An aspartate flanked by two phenylalanines was the most distinctive residue of this site: a negative charge in a loop, on a surface otherwise rich in aromatic rings. The target was a phosphoribosyltransferase domain-containing protein from Campylobacterota, and the binder was a nanobody. Every structure and every effect on binding described here came from computation, with no experiment behind it.

Target sequence: MICLTCKNLSFEIICKDCQKNLLVPSFHKREIEDGFFNYSFYSLSELEDLINSKYYFYGDRVFNILAKLSFTKFALNFDFPSEVLAIPIDDHTRHDFSHCAILAKHLKSKIIKPKYNSLKATNIVKYAGKNLEFRQKNSRKFQINNLSDKFVILCDDLITTGTTIIQAKKALEKKNNQILFSLTLADAKL

Starting nanobody: DVQLVESGGGLVQAGGSLRLSCAASGFTFGDFNVYWGRQAPGKGREWVSGIIRFGDIKAYASSVKGRFTISRDNAKNTLYLQMNNLKPEDTALYYCVKSPGGRIRADGELSEFFYWGQGTQVTVSS

Structure prediction before any mutation:
Amino acid sequence: MICLTCKNLSFEIICKDCQKNLLVPSFHKREIEDGFFNYSFYSLSELEDLINSKYYFYGDRVFNILAKLSFTKFALNFDFPSEVLAIPIDDHTRHDFSHCAILAKHLKSKIIKPKYNSLKATNIVKYAGKNLEFRQKNSRKFQINNLSDKFVILCDDLITTGTTIIQAKKALEKKNNQILFSLTLADAKL
Amino acid sequence: DVQLVESGGGLVQAGGSLRLSCAASGFTFGDFNVYWGRQAPGKGREWVSGIIRFGDIKAYASSVKGRFTISRDNAKNTLYLQMNNLKPEDTALYYCVKSPGGRIRADGELSEFFYWGQGTQVTVSS
Repeated sequence: MICLTCKNLSFEIICKDCQKNLLVPSFHKREIEDGFFNYSFYSLSELEDLINSKYYFYGDRVFNILAKLSFTKFALNFDFPSEVLAIPIDDHTRHDFSHCAILAKHLKSKIIKPKYNSLKATNIVKYAGKNLEFRQKNSRKFQINNLSDKFVILCDDLITTGTTIIQAKKALEKKNNQILFSLTLADAKL
Repeated sequence: DVQLVESGGGLVQAGGSLRLSCAASGFTFGDFNVYWGRQAPGKGREWVSGIIRFGDIKAYASSVKGRFTISRDNAKNTLYLQMNNLKPEDTALYYCVKSPGGRIRADGELSEFFYWGQGTQVTVSS
């Protein structure tokens, strides 16, 4: 098949050379609320061609490769004195799988446990072509399923303003959860 | 070698405040997660609060959240715990704790051990 990044012949959808030399993750920090940070591994421009709709048949495989290069390595170097839940900001509107759930899966370790179906968006908001005021007034709302008194890392594929992450954080905090930080594959403001 | 020296403990009345300090040496302070642990009489050790090595991420045990504030000064290699609205159940020997560096072996176990200081006694009278 053709490598999605370099267009050379490859056995994988992203060849080993591109994985090693082109898709090298960086670790970027951005404050999205007072005292709360999102961490990301790529800029949106680095990944835009790989994660846009023209590659939707390969979406799960692309996200697994990218998560292995980033989220898996993060988990191998993360310690904490108690269990931490990796909770995807789940979006079941994509085809077969939630890409956020793929990212959370790659955080699994002795310390970090992925926890699915803990957040459910209760409203549908179409942000395309809408200004910031509309986005702020029409943000997603979340319902929490049997989750309290936990330490949490929130996982998402892309952050822009951070509004979705902040709303999920607030919903979890109402049940006395402590949200340590959020972790995204990419950040649009890099 | 790693050294963690706690200070600031003492006797205080319920509702009072104390500030603990931990002087750290023998490692690059900002590169490690650091914690406060404690051991109450007749009980096992428990963690109280932590700062994840990125410096801005703070976590607290549910029993102290809202009353205790953890902080650190990487320039001074010092970890702090501000304890407000103290309760008799906060009576314990308080320890400064350095993480093993977060390295996890392929079998899922930590590659090193947590390092604990000698502790500073906090006694809260009713």

Numbering runs sequentially along each chain, rather than by an antibody scheme. In the starting model, the target's aspartate, D79, formed hydrogen bonds with binder N33 and Y35 in CDR1 and the backbone of G102 in CDR3. The binder's CDR2 lay across the target's aromatic residues, while its framework W47 rested against target F80, P81 and F151. A script chose the edits, applying each set to the best design so far.

## Variant 1: I52D/D56N/E109Q

I52D/D56N/E109Q behaved as a severely compromised binder in the predictions. In CDR2, I52 had rested against target F80 and D56 against target F37, while E109 in CDR3 had formed a salt bridge with target K110. The variant could not be placed reliably. Putting a charge beside a phenyl ring and neutralizing a salt bridge could both be costly, but the edits were not separated.

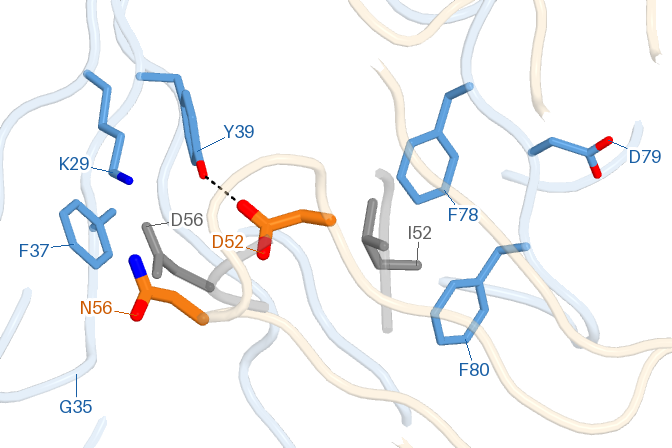
Binder edits D56N and I52D near target K29, F37, Y39 and F80, with old side chains in gray, new ones in orange and target residues in blue. Throughout, dashed lines are the polar contacts of just the one model drawn; the discussion ignores those that don't recur across predictions.

## Variant 2: D56G

The predicted interaction between the target and the D56G variant suffered badly. Glycine removed the side chain that had leaned on target F37, and no trustworthy binding mode emerged. That contact seemed small for such a loss, so added flexibility may have unsettled this particular version of CDR2.

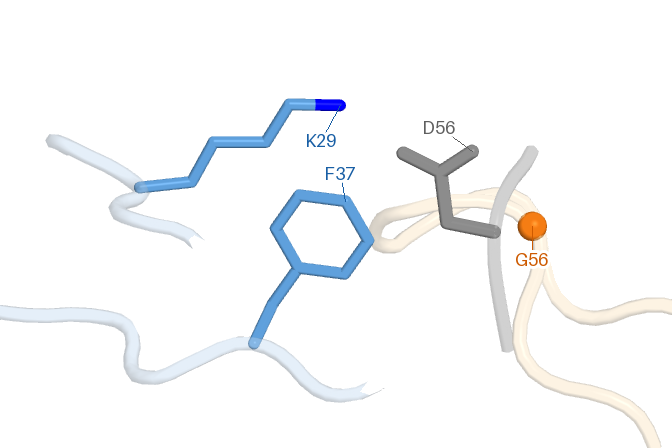
Binder edit D56G with target K29 and F37.

## Variant 3: I57L

I57L was predicted to weaken binding greatly. Binder I57, in CDR2, had nestled among target Y39, L180 and F181, whereas the leucine variant had no dependable pose. Leucine is equally large and similarly hydrophobic but branches farther from the backbone, which suggested that shape mattered in the starting loop.

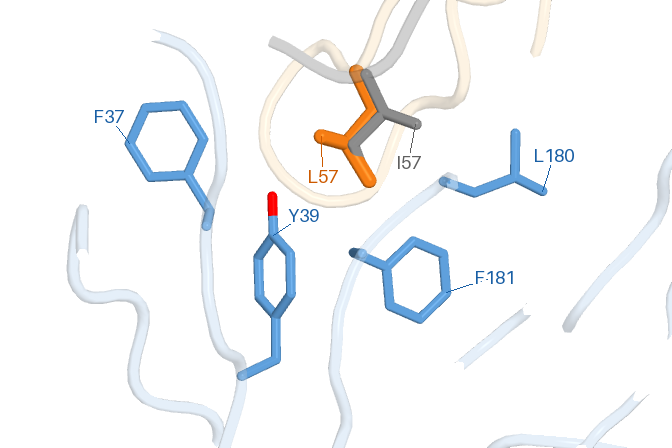
Binder edit I57L with target F37, Y39, L180 and F181.

## Variant 4: Y35F/S99R/L110V

With Y35F/S99R/L110V, the modelled interaction was seriously undermined. Binder Y35 had hydrogen-bonded to target D79 and lain against P81; phenylalanine kept the ring but lacked the hydroxyl. In CDR3, S99 and L110 had only grazed D79. An arginine might have paired with that aspartate, but it might also have crowded it, and the pose was too uncertain to tell.

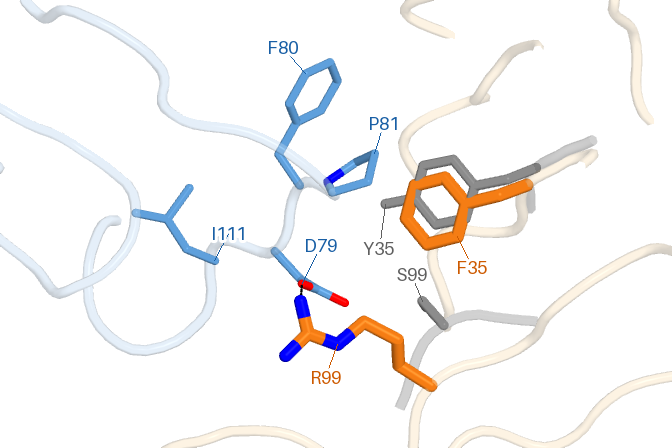
Binder edits Y35F and S99R with target D79, F80, P81 and I111.

## Variant 5: R53S/F54L/G101A

R53S/F54L/G101A was predicted to bind about as well as the best design so far, and was not carried forward. Leucine at binder position 54 kept the phenylalanine's contacts with target F27, Y39 and F74 and also reached F181. Binder R53 had only brushed target N77, and serine let that go, while position 101 stayed at the fringe of target D79. In this combination, an aliphatic side chain apparently served the aromatic patch adequately.

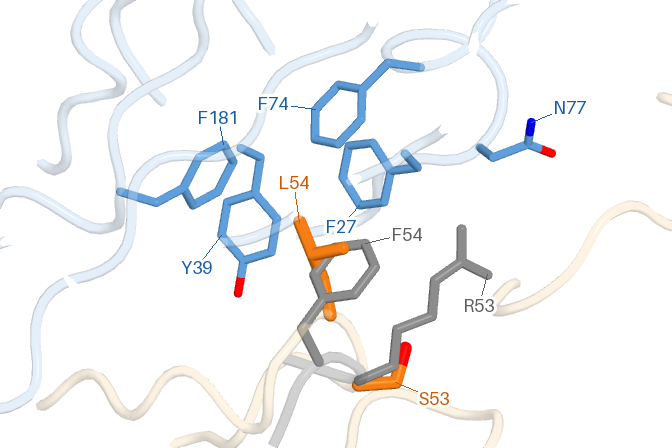
Binder edits F54L and R53S with target F27, Y39, F74, N77 and F181.

## Variant 6: I52F/D56T/I104F

I52F/D56T/I104F behaved as a much poorer binder in the modelling. Besides altering the CDR2 contacts with target F80 and F37, it replaced I104 in CDR3, which had touched target L76 and shared a backbone hydrogen bond with it. No convincing complex formed. The new rings may have been too bulky, although no single edit could be blamed.

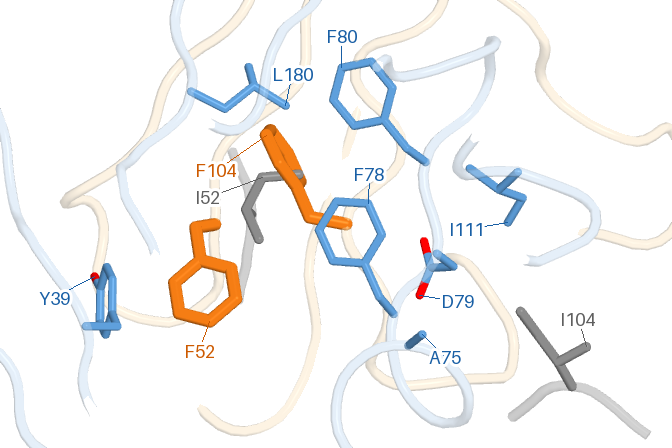
Binder edits I104F and I52F, with the variant laid onto the earlier design's pose, near target A75, F78, F80 and I111.

## Variant 7: G55P

The predicted interaction between the target and the G55P variant benefited greatly, and this became the best design so far. Binder G55, in CDR2, had made no lasting contact. Proline sat among target F27, Y39, F74, F78 and F181, and its backbone accepted a hydrogen bond from Y39.

Proline's ring stacks well against aromatic faces and also restricts the backbone, so it probably both filled a hollow and steadied the loop. The surroundings adjusted: binder F54 left target Y39 and gained N77, binder A59 lost target F151, and binder N33 lost its hydrogen bond to the backbone of target D79. The new contacts evidently outweighed those losses.

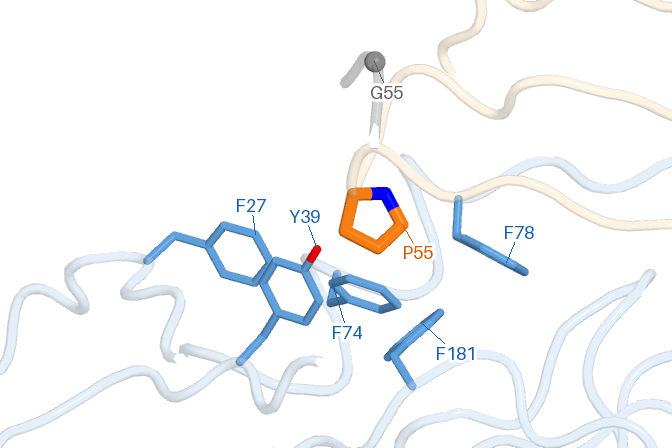
Binder edit G55P, with the old binder laid onto the new pose, among target F27, Y39, F74, F78 and F181.

## Variant 8: I52L/F54L/I57Y

I52L/F54L/I57Y was predicted to weaken binding sharply relative to the G55P design. Binder I52 had contacted target F80, F54 had covered F27, F74 and N77, and I57 had met L180 and F181. The variant's placement was unreliable. Since F54L had been tolerated in variant 5, the bulky tyrosine and the reshaped position 52 were plausible suspects, though leucine at 54 might also have fitted differently beside proline.

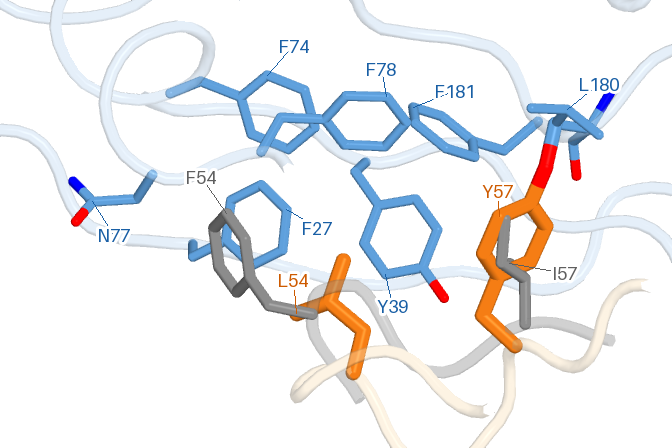
Binder edits I57Y and F54L with target F27, F74, N77, L180 and F181.

## Variant 9: N33H/P55L/R105M

With N33H/P55L/R105M, the computed interaction was heavily undermined. Binder N33 and R105 had only skimmed target D79 and I111, respectively, whereas P55 had occupied the aromatic hollow. No credible pose remained. Leucine offered hydrophobic surface without proline's compact ring or backbone restraint, a possible explanation that the accompanying edits left unproven.

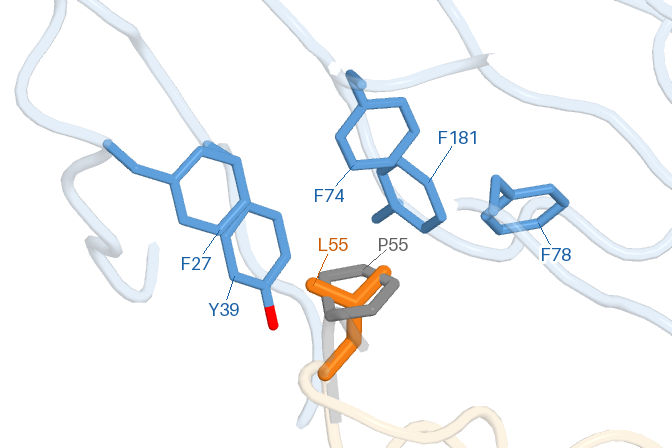
Binder edit P55L with target F27, Y39, F74, F78 and F181.

## Variant 10: N33T

N33T was predicted to be a far weaker binder than the best design so far. Threonine, like asparagine, made only glancing contact with target D79, and binder S99 even gained a hydrogen bond to that aspartate. The contacts did not explain the loss.

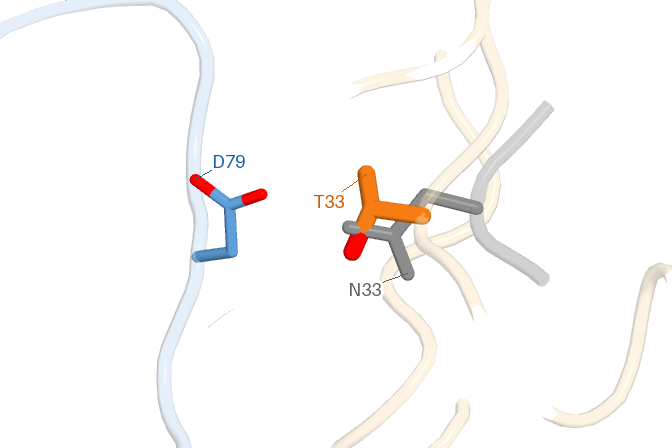
Binder edit N33T with target D79.

## Variant 11: N33Y

N33Y behaved as a badly compromised binder in the predictions. A large ring replaced the small amide beside target D79, and the complex could no longer be modelled with confidence. Crowding could explain tyrosine but hardly threonine, so asparagine may have had a role in shaping the binder's own loops.

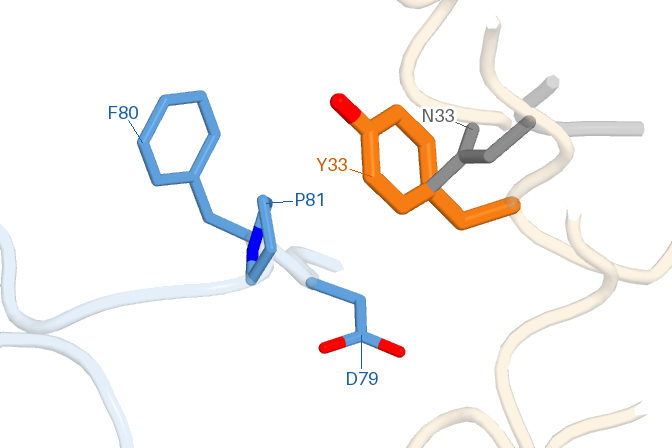
Binder edit N33Y with target D79, F80 and P81.

## Variant 12: Y35F/F54M/R105L

The modelled interaction between the target and the Y35F/F54M/R105L variant suffered greatly. Binder Y35 had rested on target P81, F54 had lain against F27, F74 and N77, and R105 had been peripheral. No firm pose was found. Flexible methionine may have covered the aromatic patch poorly. Y35F had now appeared in two losing variants, but never alone.

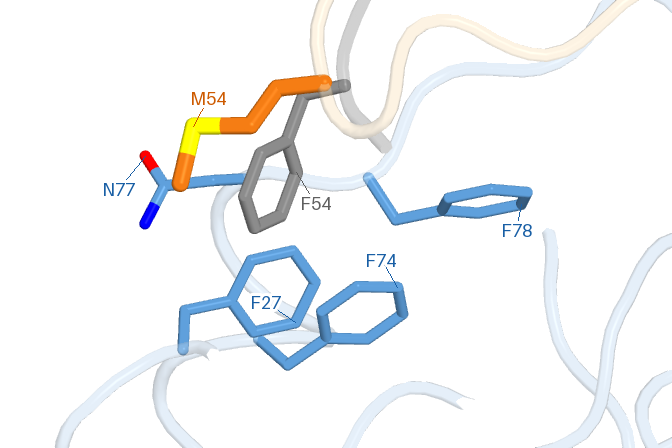
Binder edit F54M with target F27, F74, N77 and F78.

## Variant 13: N33R/P55D/K58R

N33R/P55D/K58R was predicted to weaken binding drastically, and yielded no reliable complex. Binder K58 had made no consistent target contact. Aspartate at 55 would have brought a charge into the target's aromatic hollow, where shedding water is expensive. However, position 33 had already proved sensitive by itself, so either change could have accounted for the result.

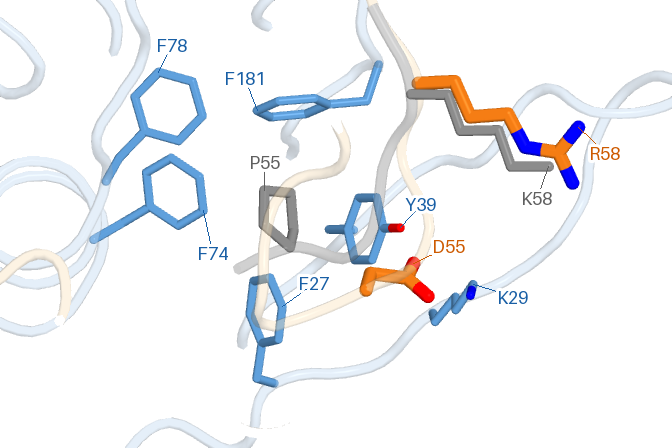
Binder edits P55D and K58R, with the variant laid onto the earlier design's pose, near target F27, K29, Y39 and F78.

## Variant 14: Y35V/P55I/R103H

With Y35V/P55I/R103H, the predicted interaction was deeply undermined, and the binding mode became uncertain. Valine removed the binder ring that had met target P81, and histidine replaced a CDR3 arginine that had lightly touched target L76 and N77. Isoleucine, like leucine earlier, may have been unable to reproduce proline's shape at 55, though again it was not tested alone.

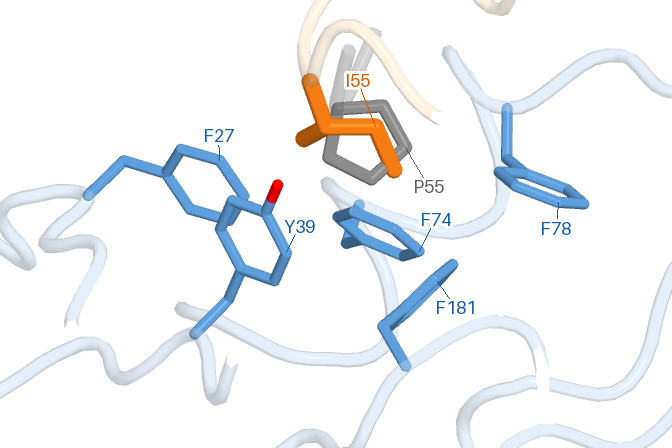
Binder edit P55I with target F27, Y39, F74, F78 and F181.

## Variant 15: F29L/I57L/I104L

F29L/I57L/I104L was predicted to be a stronger binder, and replaced G55P alone as the best design so far. Binder positions 29, in CDR1, and 104, in CDR3, had no persistent target contact before or after. L57 kept target F181 but lost L180, while framework W47 gained a hydrogen bond to target S82.

A subtle reseating of the nanobody may have helped, but no individual edit could take the credit. I57L had been very damaging in the starting design, so its effect apparently depended on the proline or the accompanying edits.

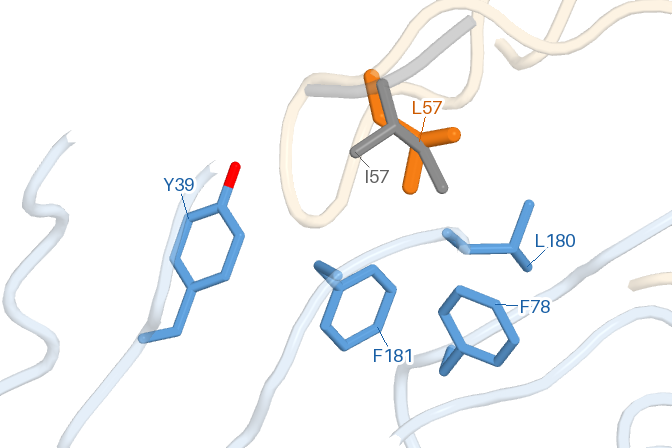
Binder edit I57L with target Y39, F78, L180 and F181.

## Variant 16: D56G

This time, D56G behaved in the predictions as a binder roughly equivalent to the best design so far, and was not kept. Binder D56 had been forming a salt bridge with target K29, whereas glycine merely grazed Y39. Binder P55 lost its hydrogen bond to target Y39, but binder F54 gained F78 and L57 regained L180.

Extra hydrophobic contact may have offset the lost polar bonds. The contrast with variant 2 suggested that a loop braced by proline could better afford a glycine next door.

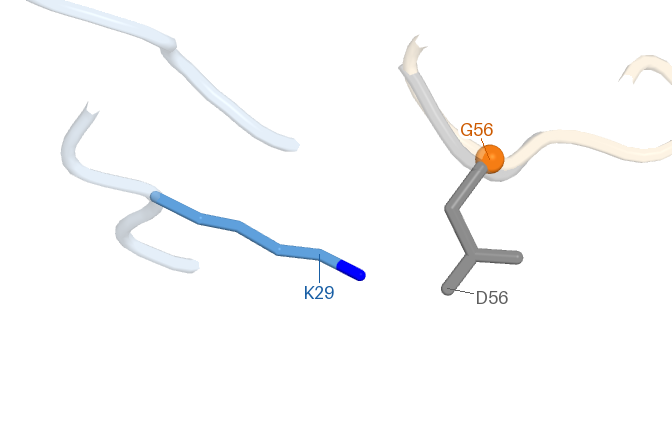
Binder edit D56G with target K29.

## The overall best design

Variant 15 was the overall best, carrying F29L/G55P/I57L/I104L. Its predicted binding was far better than the start's, although its modelled interface was only moderately confident.

Final nanobody: DVQLVESGGGLVQAGGSLRLSCAASGFTLGDFNVYWGRQAPGKGREWVSGIIRFPDLKAYASSVKGRFTISRDNAKNTLYLQMNNLKPEDTALYYCVKSPGGRLRADGELSEFFYWGQGTQVTVSS

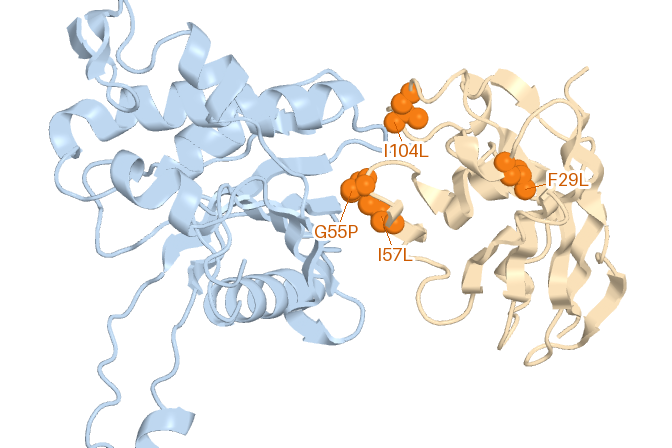
The whole final complex, with the target in pale blue, the binder in pale orange and side chains that differ from the start as orange spheres.

## What this target wanted

Above all, the predictions favored proline at binder position 55, seated among target F27, Y39, F74, F78 and F181. Around it, they favored hydrophobic CDR2 side chains: isoleucine at 52 against target F80, phenylalanine at 54 against F27 and F74, and leucine or isoleucine at 57 against F181, depending on context. Binder D56 paired with target K29 but was dispensable in the final design.

The remaining interface came from binder Y35 on target P81, W47 on F80, P81, S82 and F151, A59 on F80, and hydrogen bonds from Y60, S62 and K65 to target Q178. Of these, only Y35 was edited, and the predictions favored leaving it alone.

They also favored keeping binder N33, despite its slight contact. Replacing P55, putting charge at 52 or 55, and adding large rings at 52 or 57 all looked like things to avoid, with the caveat that each appeared only in combination with other edits.